The target is an RNase H type-1 domain-containing protein from Bacillota.

Target sequence: MIRAYLAGISTHYEGEDIEIRYHIYENQSLISKKSVFQAYRKPAIVGQVALLTLLKELEQYIGTEIIIIVNDAALKEQIRGTTKTKNKDVLKMSSVVREELTKFKNLLTIKNVSGDRSELAKWNEELQP

Starting minibinder sequence: SEELERFVEEQFREYLPEIEEFEPFFIEVIRKYGGSFRYFANALYNEMFNSDTPEGEFLRRLFEKMSDEQFYFFKKRIHEYMLEKEQ

This is the structural model for those sequences.
Amino acid sequence: MIRAYLAGISTHYEGEDIEIRYHIYENQSLISKKSVFQAYRKPAIVGQVALLTLLKELEQYIGTEIIIIVNDAALKEQIRGTTKTKNKDVLKMSSVVREELTKFKNLLTIKNVSGDRSELAKWNEELQP
Amino acid sequence: SEELERFVEEQFREYLPEIEEFEPFFIEVIRKYGGSFRYFANALYNEMFNSDTPEGEFLRRLFEKMSDEQFYFFKKRIHEYMLEKEQ
Repeated sequence: MIRAYLAGISTHYEGEDIEIRYHIYENQSLISKKSVFQAYRKPAIVGQVALLTLLKELEQYIGTEIIIIVNDAALKEQIRGTTKTKNKDVLKMSSVVREELTKFKNLLTIKNVSGDRSELAKWNEELQP
Repeated sequence: SEELERFVEEQFREYLPEIEEFEPFFIEVIRKYGGSFRYFANALYNEMFNSDTPEGEFLRRLFEKMSDEQFYFFKKRIHEYMLEKEQ
């Protein structure tokens, strides 16, 4: 089983890159710990950009159960297409992410921890710089 | 730019009482993220949009009156101030 902790970090200023940070565990063993910097993206899509980046790295584990742990309440709705937004950037990125997710079939779960104090504390401790 | 630096310092001094009122929040964020400004700025952004706290309301008022660049450097000024208090 693969468990990954994921963050997209932005200063909300176009003069700064965004950071995509993730730690990947295989059966309780840390197998990857990365920070990837990309050109500024609007805050509305940073979560989706971060997820897409991680999904590309996880393609080598297709066929294994995968759990991705995020602190991003809006992400699931954006990916499911149940958000009411008219923001073209969000809709376009959602389409790209959904296409990538189909490669993982029903073995990948995205878990948001923003509403769970204990799990959020673990997420923060895991991904702190 | 000198013009930006002057604006930021003027706003910092004007809002210093509120910055000090919310010191526990700012210090908590710094302690969580080891003094990283990127993570500090990101945490303030999240508080601004995802919380109904007085800290979030304060930050929203500043966000609405400042440009993105002004607000970025204003947050850097708060961060610098709070790091000095941690010494």

None of the binders described here has been made or assayed, and all structures and effects on binding are computed predictions.

## Mutant 1: Y33V and Y39I

The double substitution Y33V and Y39I scores below the starting design, which remains the reference, the best design so far. In the reference, binder Y33 hydrogen-bonds to target N124 and rests against P129, while binder Y39 hydrogen-bonds to target E19 and touches I9 and P129. The mutant cannot be placed reliably on the target. Its smaller aliphatic side chains can form neither hydrogen bond, which may explain the loss.

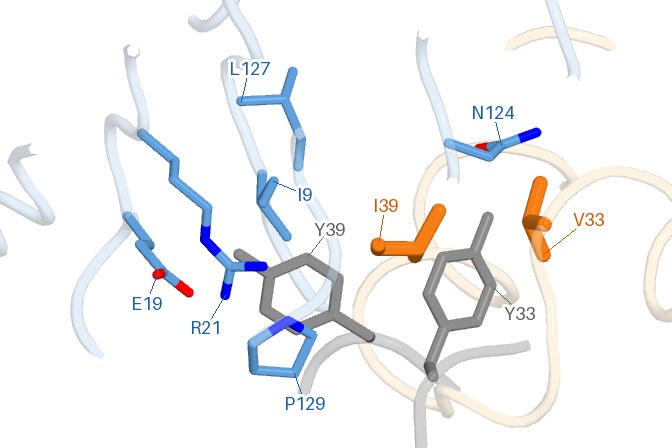
Y39I and Y33V, with old side chains in gray, new ones in orange, and target residues including I9, E19, N124 and P129 in blue. Only one of the repeated predictions is pictured each time, with dashes for its possible hydrogen bonds; a bond that most other predictions lack is treated as absent in the text.

## Mutant 2: Y39W and Y72F

Y39W with Y72F gives a predicted gain, and both enter the reference. Binder W39 keeps the hydrogen bond to target E19 and the packing against I9 and P129, and also reaches A7, R21, W123 and L127. Binder F72 still lies against target T11, Y13 and E16, but lacks the hydroxyl that bonded to E16. The indole's broader coverage of a largely nonpolar patch is the likelier source of the gain, although neither substitution is tested alone.

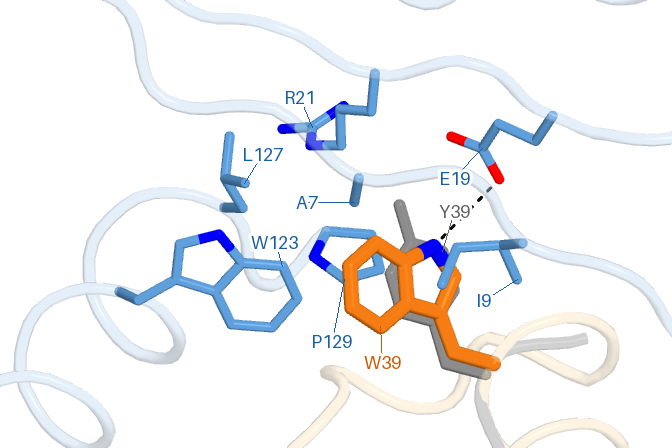
Y39W among target A7, I9, E19, R21, W123, L127 and P129.

## Mutant 3: S36L, R38K and W39V

Together, S36L, R38K and W39V score far below the reference and are discarded. No dependable binding mode emerges. In the reference, binder S36 touches target P129, and binder R38 forms salt bridges with target E16 and E19 and a hydrogen bond to the D17 backbone. Lysine keeps the charge but not arginine's spread of hydrogen-bond donors, and valine is too small to cover the surface under W39, so several changes may contribute.

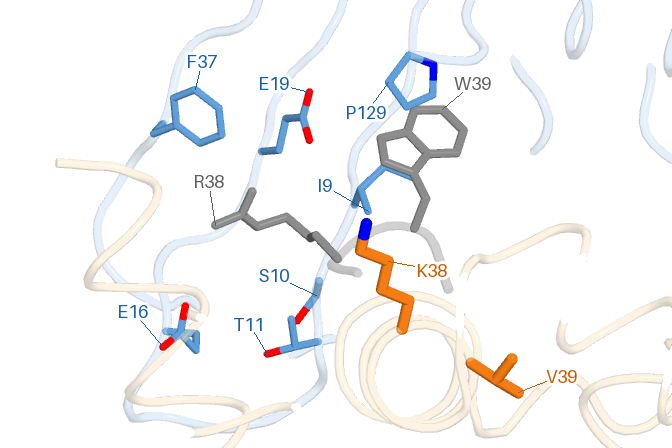
R38K and W39V, superimposed on the reference pose, near target I9, T11, E16, E19 and P129.

## Mutant 4: G34R

G34R scores above the reference and is carried forward. The glycine, in a binder loop, only grazes target P129, whereas the arginine hydrogen-bonds to that residue's backbone. This added polar contact at the end of the target chain plausibly accounts for the gain, which comes even though binder W39 loses touch with target A7.

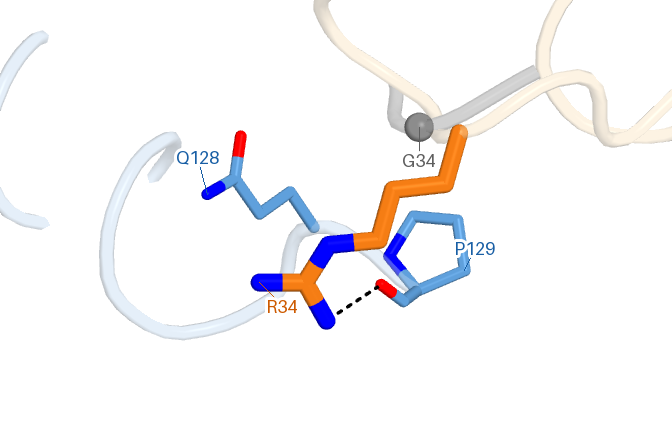
G34R beside target Q128 and P129.

## Mutant 5: K32L and Y45T

A large predicted loss follows K32L and Y45T, so the reference stands. There, K32 in the binder's first helix lies against target N124, and Y45 in its second helix lies against target H12. The mutant's position on the target is uncertain. Removing the charge beside a polar amide could be responsible, as could removing the aromatic ring next to the histidine.

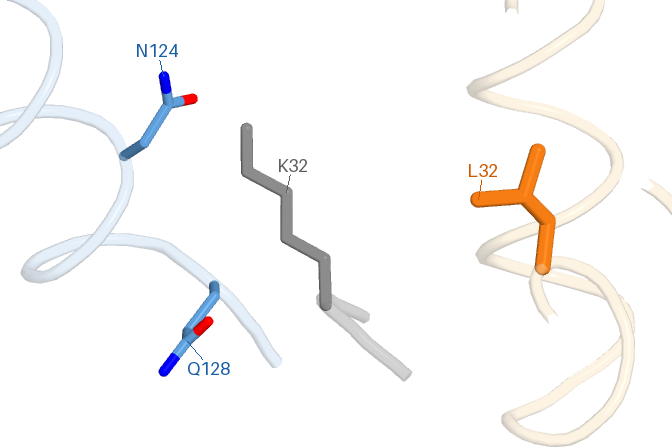
K32L, superimposed on the reference pose, near target N124 and Q128.

## Mutant 6: N42I, F72Y and F73W

The combination of N42I, F72Y and F73W scores far below the reference and is not kept. It yields no reliable complex. Isoleucine cannot reproduce the side-chain hydrogen bond from binder N42 to the backbone of target S10, and tryptophan adds bulk where binder F73 meets target Y13. Either seems a likelier cause than F72Y, which simply restores the starting residue.

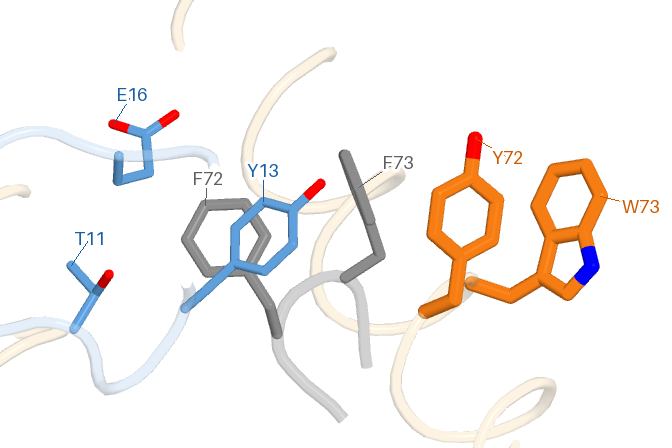
F72Y and F73W, overlaid on the reference pose, with target T11, Y13 and E16.

## Mutant 7: K32Y and S36F

K32Y and S36F produce a large predicted loss, leaving the reference unchanged. Aromatic rings replace the binder's flexible lysine beside target N124 and its small serine beside target P129. They may fit poorly at this edge of the interface, but the predicted arrangement is too uncertain to show a clash.

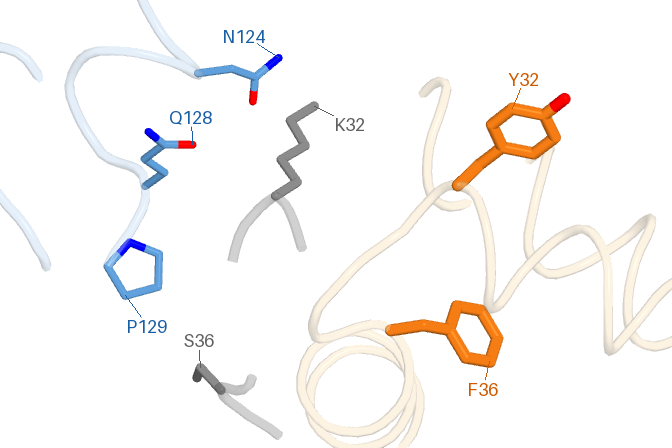
K32Y and S36F, overlaid on the reference pose, near target N124, Q128 and P129.

## Mutant 8: Y45L and F72W

With Y45L and F72W, the binder scores far below the reference, and neither substitution is retained. The mutant has no well-defined placement. Leucine removes the ring that meets target H12, while tryptophan enlarges the one lying against target T11, Y13 and E16. Either change of shape could spoil the fit.

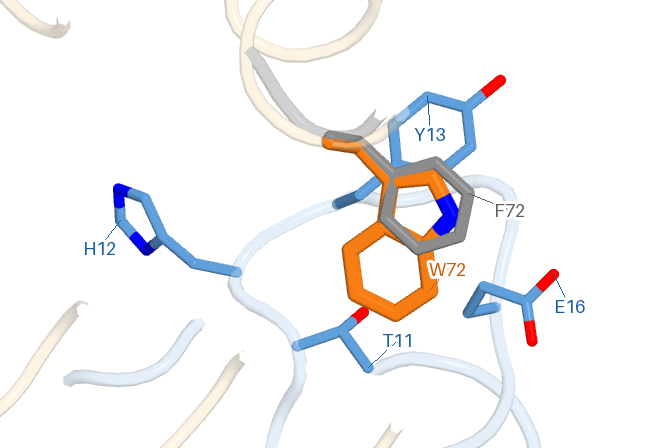
F72W, superimposed on the reference pose, beside target T11, H12, Y13 and E16.

## Mutant 9: K75H

K75H alone causes a large predicted loss and is dropped. In the reference, K75 extends from the binder's fourth helix to hydrogen-bond with the backbone of target T11; with histidine, the complex is no longer predicted with confidence. Histidine is shorter and mostly neutral, which suggests that this contact depends on lysine's reach, its charge, or both.

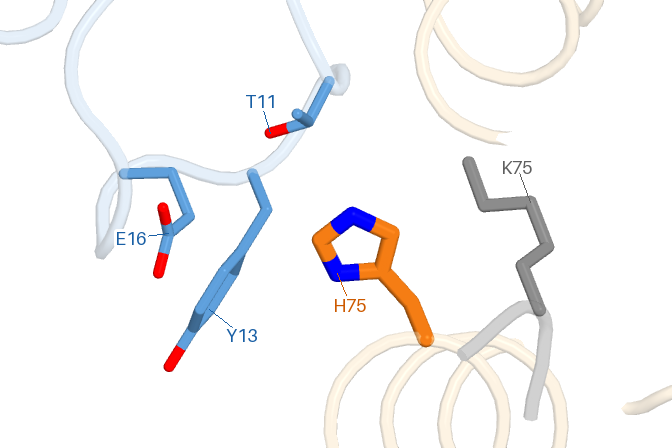
K75H, overlaid on the reference pose, near target T11, Y13 and E16.

## Mutant 10: K32V

The single substitution K32V scores far below the reference, which is retained. Binder K32 packs against target N124, and the valine mutant has no trustworthy pose. So modest a contact does not readily explain so large an effect. A wholly nonpolar side chain may be ill suited to a site next to the target's asparagine.

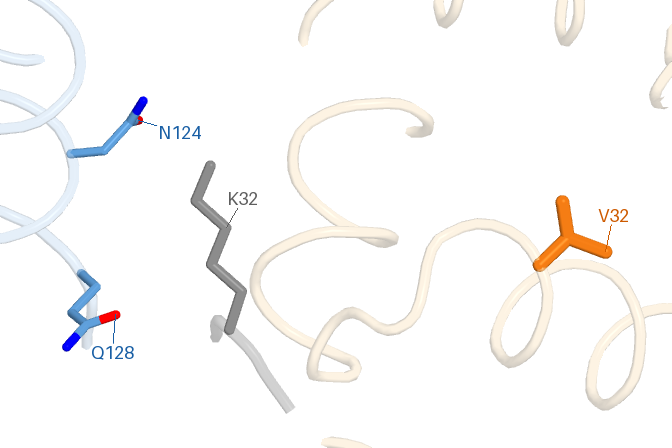
K32V, superimposed on the reference pose, beside target N124 and Q128.

## Mutant 11: R34I, F72H and F73Y

R34I, F72H and F73Y bring a large predicted loss and are set aside. Isoleucine cannot make the hydrogen bond from binder R34 to the backbone of target P129, and the other substitutions add polarity to the rings beside target Y13. The earlier gain from G34R makes the missing arginine a reasonable suspect, but without a reliable model of this complex the cause remains open.

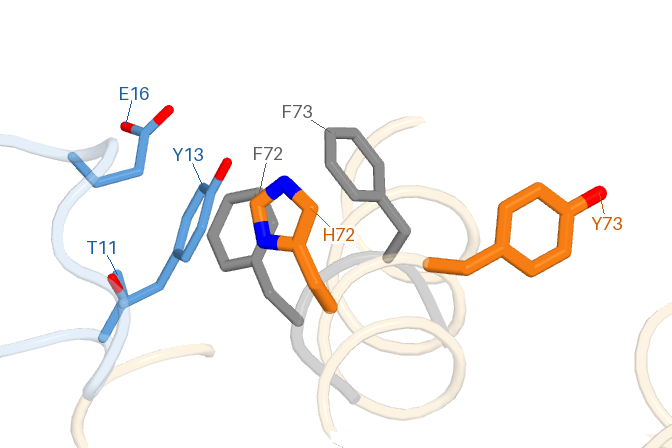
F72H and F73Y, overlaid on the reference pose, with target T11, Y13 and E16.

## Mutant 12: R38N

On its own, R38N scores far below the reference, so the arginine stays. Binder R38 lies across target I9, T11 and F37 and forms a salt bridge with E19. Asparagine only brushes these residues, and the binder shifts on the target. The site appears to need both a long side chain for packing and a positive group to pair with the glutamate.

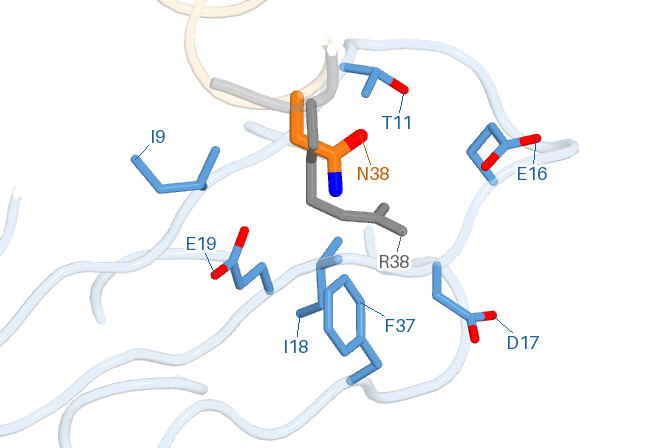
R38N among target residues including I9, T11, E19 and F37.

## Mutant 13: K32T and F72Y

Pairing K32T with F72Y yields a predicted gain and a new reference. Binder T32 keeps the packing against target N124, and binder Y72 recovers the hydrogen bond to target E16. Contact with target Q128 also passes from binder Y33 to R34. Threonine resembles valine in shape, so the contrast with K32V hints that polarity matters at position 32, although the gain could come from the restored tyrosine.

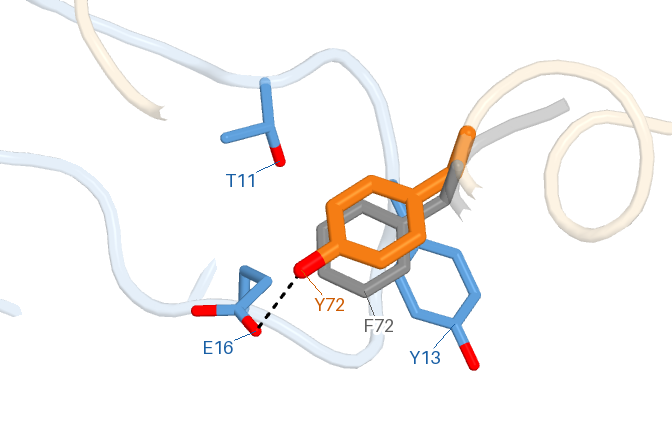
F72Y beside target T11, Y13 and E16.

## Mutant 14: S36N, E69M and Y72H

The mutant carrying S36N, E69M and Y72H scores above the reference and replaces it. Binder N36 touches target P129 as serine did. Binder M69 keeps the packing against target Y13 but gives up glutamate's hydrogen bond to it, and binder H72 stays against target T11, Y13 and E16 without bonding to E16. These contacts do not explain the gain. One possibility is that removing a negative charge helps near an acidic target loop.

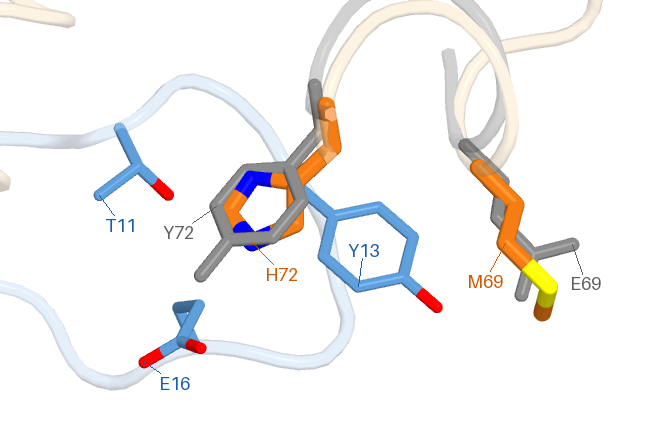
Y72H and E69M with target T11, Y13 and E16.

## Mutant 15: N42Y

N42Y results in a large predicted loss and is not adopted. The binder's new tyrosine still touches target I9 and now reaches W123, but the hydrogen bond to the backbone of target S10 disappears. Extra packing seems a poor exchange for a compact amide that can pair with the target's main chain.

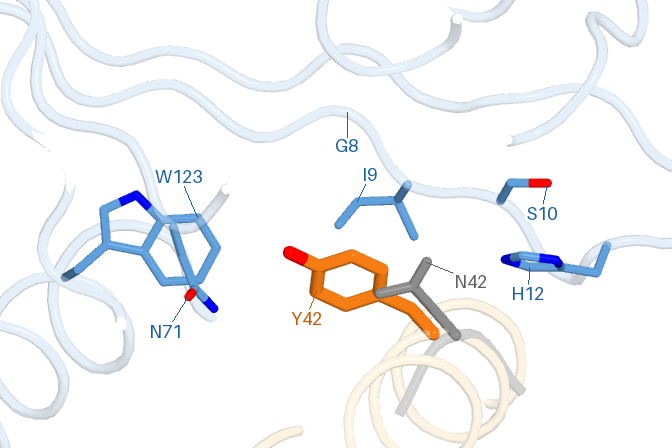
N42Y near target residues including I9, S10 and W123.

## Mutant 16: Y45A and M69E

Y45A combined with M69E scores far below the reference, which keeps Y45 and M69. The mutant finds no convincing orientation. Alanine removes the ring that rests on target H12, and glutamate returns a charge beside target Y13. Because earlier references accommodate binder E69, Y45A is the more probable cause, though it is not isolated.

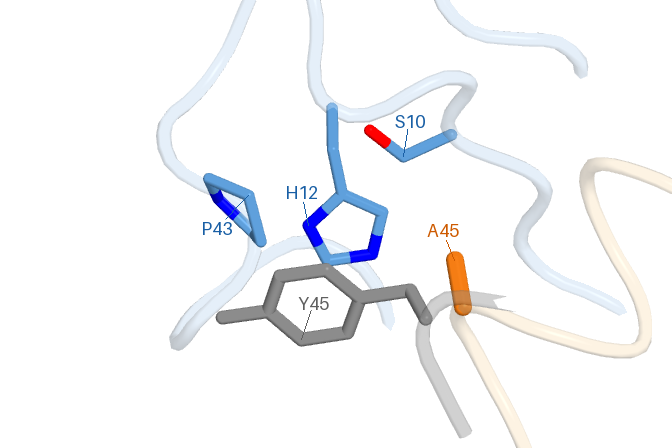
Y45A near target S10, H12 and P43.

## Mutant 17: Y45H and M69W

For Y45H with M69W, the outcome is a large predicted loss, and the reference holds. The binder moves: its H45 has no stable partner, its H72 loses target T11, and its W69 lies against target I9, W123, L127, Q128 and P129 instead of Y13. Much of that surface is covered by binder W39 in the reference. The second tryptophan may compete for this patch, while the loss of Y45 may make the shift easier.

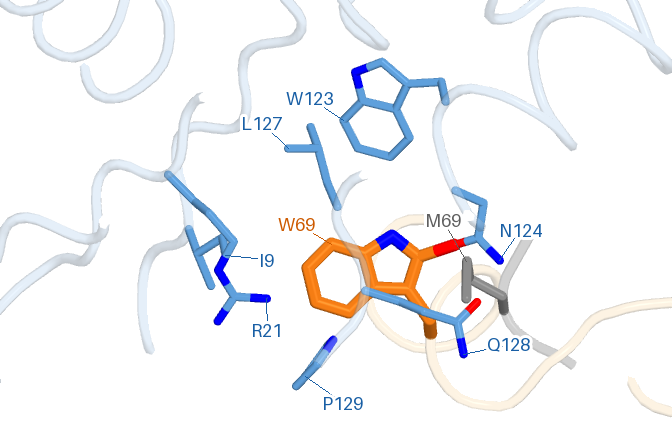
M69W, with the reference binder superimposed on the new pose, among target residues including I9, W123, L127, Q128 and P129.

## The resulting design and the target's preferences

The best design overall is mutant 14, which scores far above the starting design and has a confidently predicted interface. Relative to the start, it carries K32T, G34R, S36N, Y39W, E69M and Y72H.

Final sequence: SEELERFVEEQFREYLPEIEEFEPFFIEVIRTYRGNFRWFANALYNEMFNSDTPEGEFLRRLFEKMSDMQFHFFKKRIHEYMLEKEQ

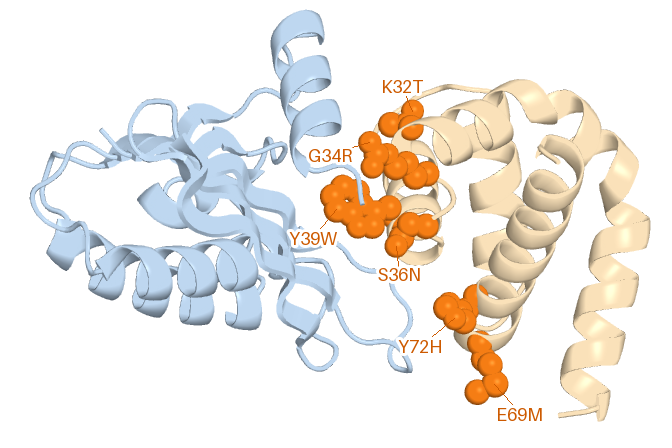
The whole final complex, with the target in pale blue, the binder in pale orange, and side chains that differ from the start as orange spheres.

The predictions favor an interface centered on the binder's second helix. Position 38 suits a long, cationic arginine that crosses target I9, T11 and F37 and pairs with E19. Position 39 appears to prefer tryptophan, which covers the patch around target I9, W123 and L127 while hydrogen-bonding to E19. Binder N42 and, from the fourth helix, K75 supply hydrogen bonds to the target backbone at S10 and T11, respectively. Tyrosine is the safest choice at position 45, against target H12, since every replacement accompanies a large predicted loss, though always alongside another substitution.

At the edges, the predictions favor side chains with polar groups near target N124, Q128 and P129: threonine or lysine at binder position 32, tyrosine at 33, arginine at 34, and asparagine or serine at 36. Around target Y13, they accommodate methionine or glutamate at binder position 69 and a single aromatic ring at 72, where a hydrogen bond to target E16 appears dispensable.

The clearest changes to avoid are shortening and neutralizing binder R38 or K75, replacing N42 with a bulky ring, and placing valine at position 32. Large hydrophobic residues at 32 and 36, and tryptophan at 69, 72 or 73, also appear disfavored, on the weaker evidence of combined substitutions.